Side-chain swaps in a minibinder against a bacterial ubiquinol-cytochrome c reductase iron-sulfur subunit

The binder covers a surface of the bacterial ubiquinol-cytochrome c reductase iron-sulfur subunit made largely of loops rich in glycine and proline, together with parts of strands and helices.

Target sequence: MSHTDDHSGSRRDFLYYATAGTGIVATGAAVWPLVNQMNASADVRALSSILVDVSDLEVGTQLTVKWRGKPVFIRRRDETDIKLARETPLEDLVDTESRNKNKPDTDASDQNRTLDENGEWLVMIGVCTHLGCVPLGGASGDFGGWFCPCHGSHYDSAGRIRKGPAPRNLDVPVSAWFDDTTIKLG

Starting sequence of the 94-residue binder: EHMKLFVKVEKNGEEREMWIEYDPDKDKYVLYYFDENGERKELYITESQAREYLETQLLIVGIEEEEDDNYVYEYYYYDPDDGSLRYLKIRKYR

Modelled complex:
Amino acid sequence: MSHTDDHSGSRRDFLYYATAGTGIVATGAAVWPLVNQMNASADVRALSSILVDVSDLEVGTQLTVKWRGKPVFIRRRDETDIKLARETPLEDLVDTESRNKNKPDTDASDQNRTLDENGEWLVMIGVCTHLGCVPLGGASGDFGGWFCPCHGSHYDSAGRIRKGPAPRNLDVPVSAWFDDTTIKLG
Amino acid sequence: EHMKLFVKVEKNGEEREMWIEYDPDKDKYVLYYFDENGERKELYITESQAREYLETQLLIVGIEEEEDDNYVYEYYYYDPDDGSLRYLKIRKYR
């Protein structure tokens, strides 16, 4: 008789947590269908590629699109951006890995960060690698790139972390030219 | 005509806030944030930078900016890939 009642306090604690957990899950389950219905293609968008038309994107400007629930920055870098990024030696970088899904196992030199060899096209996930805030662009912060305001992380013009608590460079997702004016994400 | 944007991020019991507002004395936008040591800091930004950031936040939550109305939105969402929770509050002043 002592085995399962063993632990009326422990069993009450378990039921409290299970009930609370069930309540959270049940609430989420009830709201989740509504959210998924409003974003009915969220799972499909997470699995599918998108095509992004960059024909009107001017040099020195950024296009931001939503993809798989996250902002993706597509910056058409000007000569200042490219010069700053390429003059930065690897030894000055916090994270020396490219973090480029298109070029795994490469270092963070600028040539390994961009879609093209000339360094004009930078595509990256606009989510700070610290706690997931969205970095501010427009050559913000101390390194001419992006500044994440949640904790003061500074990224350079290649989206590489230079200062602050973020541990990694902004991620470069699977991406490629689909045609002369269209970038495919995923 | 001058927006005010408030963003709160909450992850693993840790909470961080930032906000953007117009500083009429300096005729500039100011971004307030807390650095890694918890110290409150300021960054002066251009109107263009502030508007780009607002547009990005609106894009993320899927809300179009309503013309000339004051905006007050409070949203919580999470990123299922990394478990971040975000809270977004937007107010536009006329």

All structures and binding effects reported here are computed, and none has been measured. Each mutant is compared with the parent sequence, meaning the best design so far.

The I45D mutant, set against the parent sequence, is predicted to bind far worse. Binder Ile45, on strand 4, only grazes target Leu136, and the aspartate version cannot be placed reliably on the target. A charge beside that leucine is plausibly costly to strip of water.

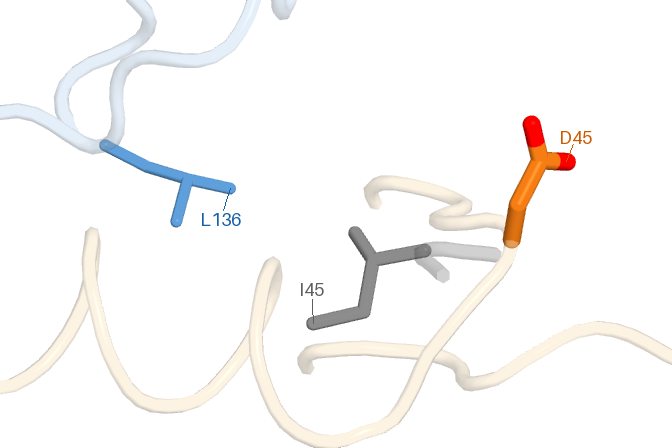
I45D laid onto the parent pose, with the old side chain in gray, the new one in orange and target Leu136 in blue. The close-ups each come from a single predicted structure, whose polar contacts are dashed; the text counts only contacts that most of the models share.

Modelled binding after Q49K+Y53F moves sharply downward. In the parent's helix 1, Gln49 hydrogen-bonds to target Ser140 and the Gly138 backbone, while Tyr53 bonds to the target's Val134 backbone and rests against Val134 and Leu136. No dependable complex emerges for the mutant. Phenylalanine lacks the hydroxyl and lysine cannot accept hydrogen bonds, so either swap could be responsible.

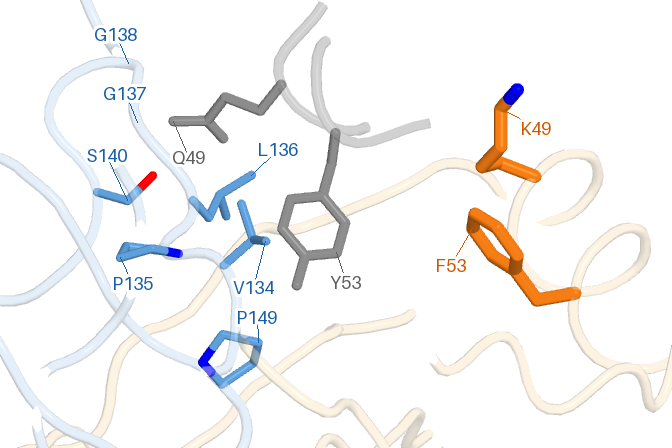
Q49K+Y53F on the parent pose, with target Val134 through Gly138, Ser140 and Pro149.

What R86I does is greatly reduce predicted binding. Binder Arg86, on strand 6, donates a hydrogen bond to the backbone of target Gly132. Isoleucine is short and nonpolar, which may explain why the mutant's placement becomes uncertain.

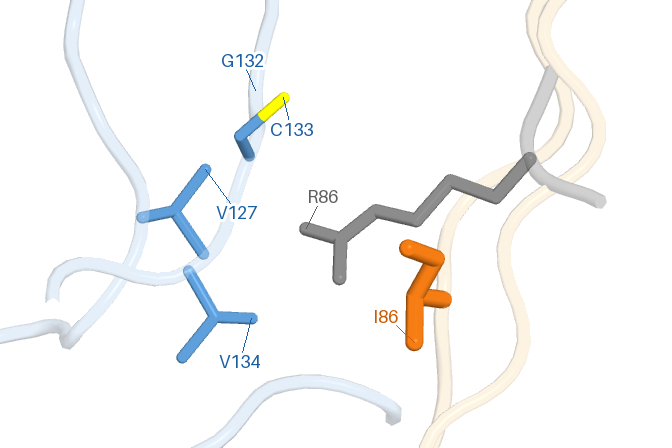
R86I on the parent pose, near target Val127, Gly132, Cys133 and Val134.

A50F is expected to make the binder much looser than the parent sequence. Binder Ala50, in helix 1, makes no lasting contact with the target, and the mutant has no trustworthy bound arrangement. Contacts do not explain the loss, though a bulky ring might crowd the helix.

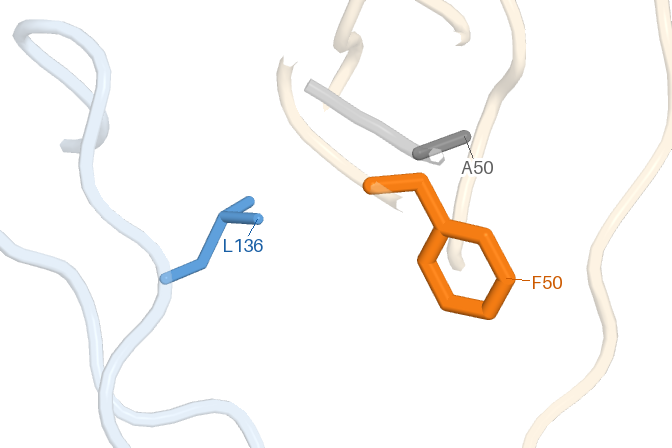
A50F on the parent pose, beside target Leu136.

G62W leaves a much weaker binder in the prediction. Binder Gly62 sits in a loop and just brushes target Lys66, while the mutant finds no convincing fit. So faint a contact explains little; the loop may need a backbone shape that glycine allows.

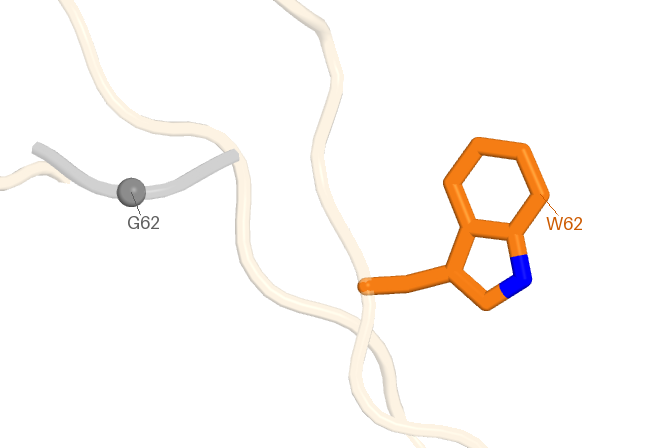
G62W on the parent pose, with no target residue near enough to draw.

The K11S+Y33K mutant's computed binding is judged far worse than the parent's. On binder strand 1, Lys11 lies against target Leu131, a contact that serine gives up. On strand 3, Tyr33 nestles among target Phe147, Pro149 and Gly152, whereas lysine hydrogen-bonds to the Pro149 and Cys150 backbone in a shifted pose. The new bonds apparently do not repay the lost packing, although the two swaps cannot be separated.

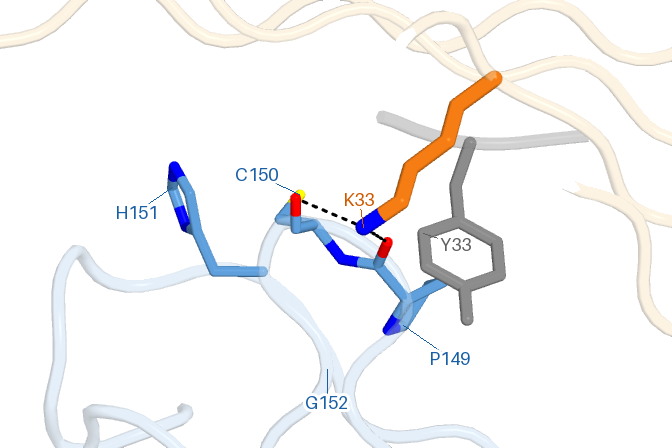
Y33K with the old binder laid onto the new pose, showing target Pro149 through Gly152.

After Y33W alone, predicted binding falls steeply. The tyrosine's fit against target Phe147, Pro149 and Gly152 gives way to an ill-defined complex. An aromatic ring is evidently not enough, and tryptophan may be too large here.

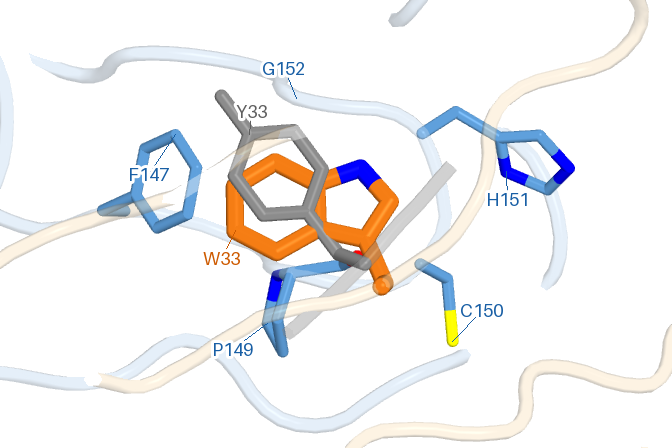
Y33W on the parent pose, with target Phe147 and Pro149 through Gly152.

The effect of L59F is a large cut in modelled binding. Binder Leu59, in helix 1, lies along the target strand at Thr64, Val65 and Lys66. The mutant cannot be positioned with confidence, suggesting that a broad, rigid ring fits this space poorly.

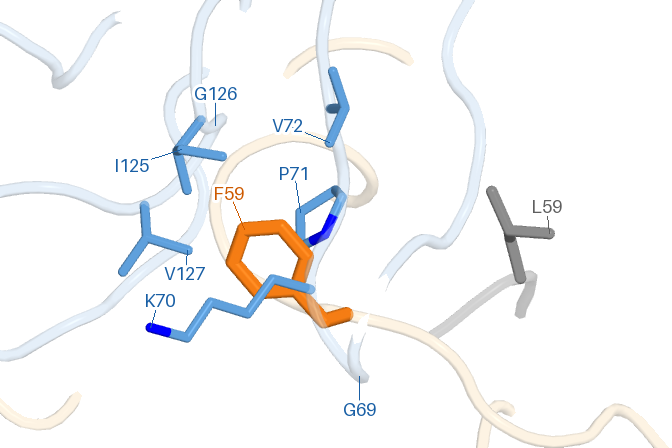
L59F on the parent pose, with target Gly69 through Val72 and Ile125 through Val127.

L31V is predicted to loosen binding greatly. Binder Leu31, on strand 3, touches target Pro149, and the valine version yields no reliable complex. Valine is also hydrophobic but one carbon shorter, so reach may be what matters.

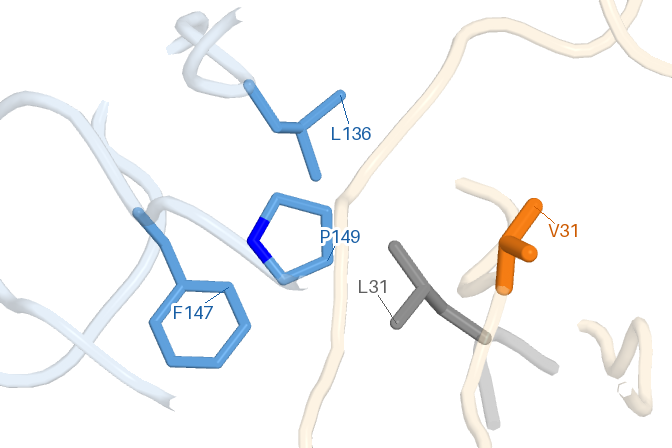
L31V on the parent pose, among target Leu136, Phe147 and Pro149.

L43K leaves the design a stronger predicted binder. On binder strand 4, Leu43 leans on target Phe147. Lysine keeps that contact and adds a hydrogen bond to the target's Ser140 backbone. The pose shifts, bringing binder Leu31 against target Phe147 and binder Ile45 against target Leu136. Lysine probably suits this spot because its hydrocarbon stem covers the ring while its amine reaches a carbonyl. The swap joins the parent sequence.

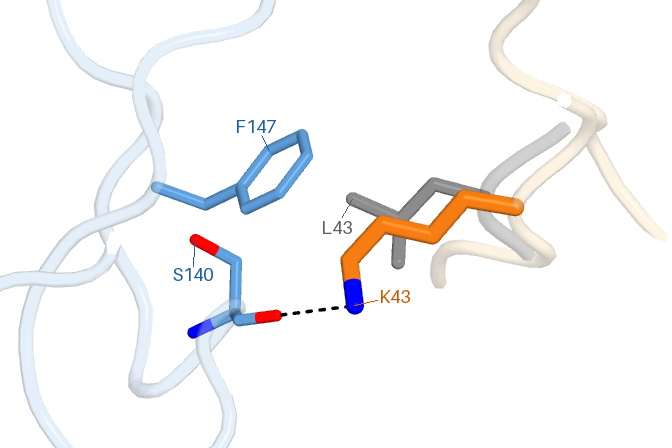
L43K with the old binder laid onto the new pose, beside target Ser140 and Phe147.

Against this new parent sequence, F6L+Y78L is computed to bind far worse. Binder Phe6, on strand 1, has no persistent target contact, and Tyr78, on strand 5, only skims target Trp32 and Asn36. The mutant's bound position is unresolved. These sparse contacts leave the loss unexplained, though either ring might support the binder's fold.

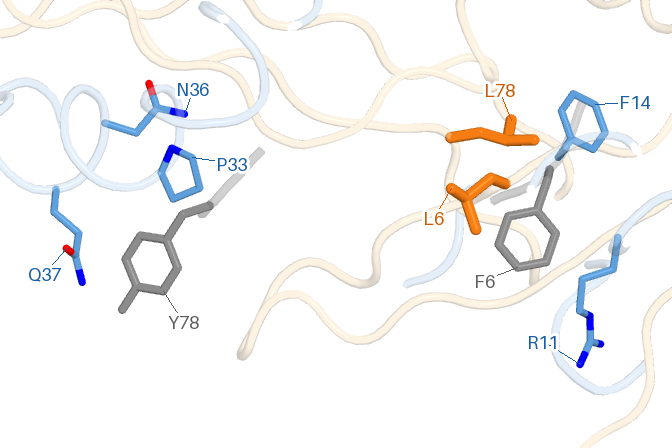
F6L+Y78L on the parent pose, with target Arg11, Phe14, Pro33, Asn36 and Gln37.

With P80E, modelled binding drops a long way. Binder Pro80, in a loop, rests against target Arg45. Glutamate could in principle pair with that arginine, yet no credible complex results. Proline's rigidity may hold the neighbouring binder residues Asp79 and Asp81 in position for their salt bridges to target Lys70.

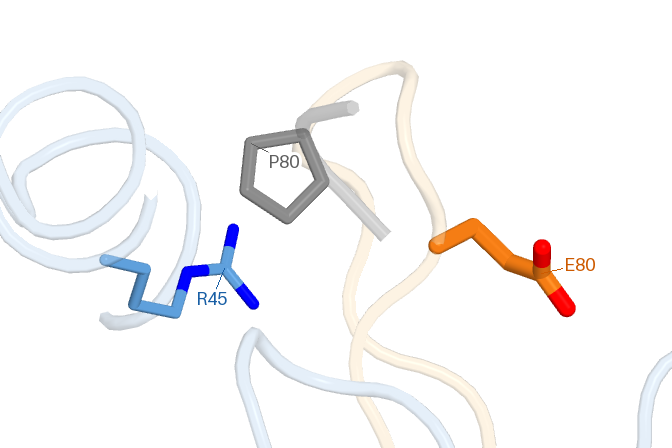
P80E on the parent pose, next to target Arg45.

What S84Y does is boost predicted binding. Binder Ser84, on strand 6, has no stable hold on the target, whereas tyrosine lies against target Leu131 and Gly132 as the pose adjusts. The larger ring seems to cover loop surface that serine cannot reach. This swap is carried forward with L43K.

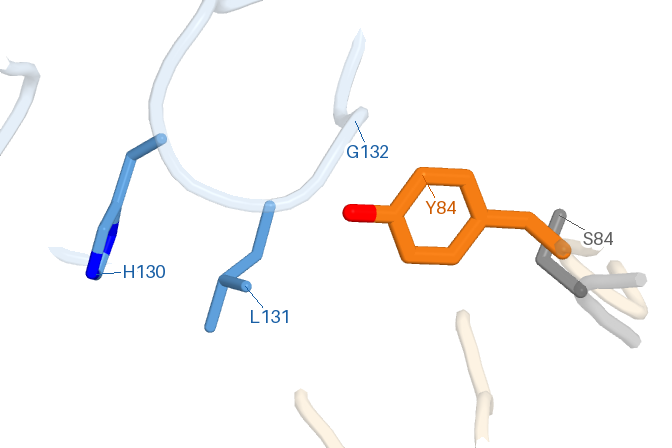
S84Y beside target His130, Leu131 and Gly132.

K4F+K8L is expected to give a far looser binder than the parent sequence. Neither lysine, both on binder strand 1, engages the target steadily. Nor does Phe4, but Leu8 meets target Cys133 and Cys150. In the altered pose, binder Met18 reaches target Cys150, and binder Phe34 forms backbone hydrogen bonds with target Pro149 and Gly152. Meanwhile, binder Val9 loses target Cys133, and binder Arg16 loses target Leu131 and Cys150. The rearrangement may cost more than it gains, but neither swap can be singled out.

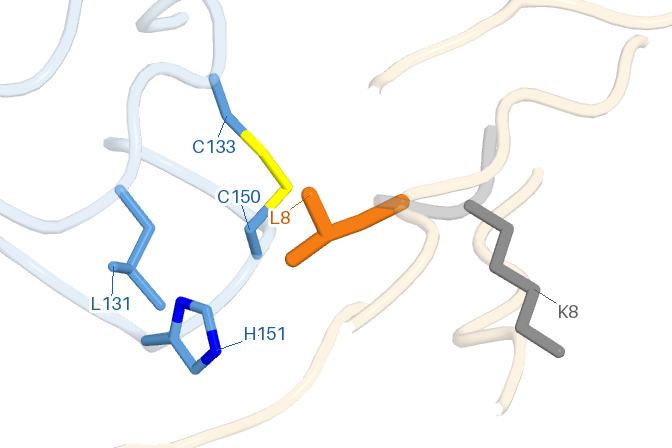
K8L with the old binder laid onto the new pose, showing target Leu131, Cys133, Cys150 and His151.

V9M+R16V leaves the binder stronger by prediction. On binder strand 1, Val9 contacts target Cys133, and methionine extends this to Gly132. On strand 2, Arg16 lies across target Leu131, Cys133, Cys150 and His151, of which valine retains Cys150 and His151. As the pose moves, binder Gln49, Tyr53 and Leu85 gain packing against target Ser140, Pro149 and Trp32, respectively, while binder Tyr84 loses target Gly132. Nonpolar side chains may settle better on these loops, though the credit belongs to the pair. Both swaps are kept.

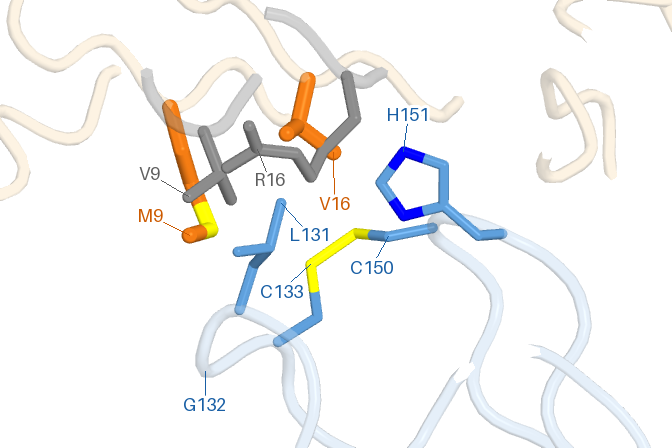
V9M+R16V with target Leu131, Gly132, Cys133, Cys150 and His151.

The best design overall is V9M+R16V+L43K+S84Y. It is predicted to bind far better than the starting design, and its interface is modelled with confidence.

Final sequence: EHMKLFVKMEKNGEEVEMWIEYDPDKDKYVLYYFDENGERKEKYITESQAREYLETQLLIVGIEEEEDDNYVYEYYYYDPDDGYLRYLKIRKYR

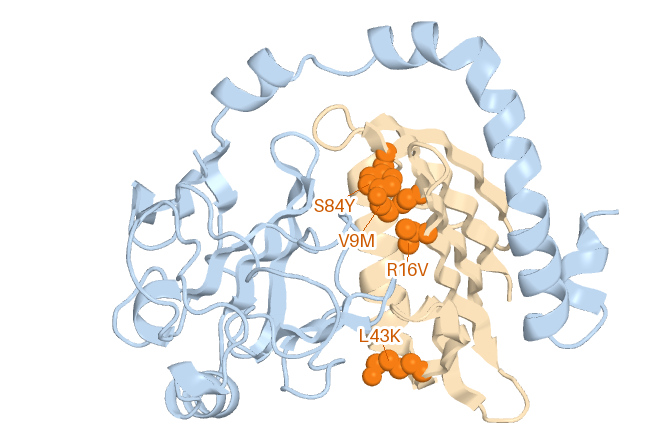
The whole final complex, with the target in pale blue, the binder in pale orange and side chains that differ from the start as orange spheres.

The predictions favor a binder that covers the target's loops with closely fitted nonpolar surface. Binder Met9, Val16 and Tyr84 supply it around target Leu131 to Cys133, Cys150 and His151. Binder Leu31 and Tyr33 do so at target Phe147 and Pro149, and binder Ile45 at target Leu136. The favored design also offers hydrogen-bond donors to the loops' backbone, through its Lys43, Gln49, Tyr53 and Arg86. Elsewhere, it keeps Leu59 and Ile60 against the target's strands, and Pro80 between two aspartates facing target Arg45 and Lys70.

The predictions disfavor bulkier rings at binder positions 33, 50, 59 and 62, shortening Leu31, acidic side chains at 45 or 80, and a short nonpolar replacement for Arg86. They also favor keeping Ala50 and Gly62, since a residue that scarcely meets the target is not necessarily free to change.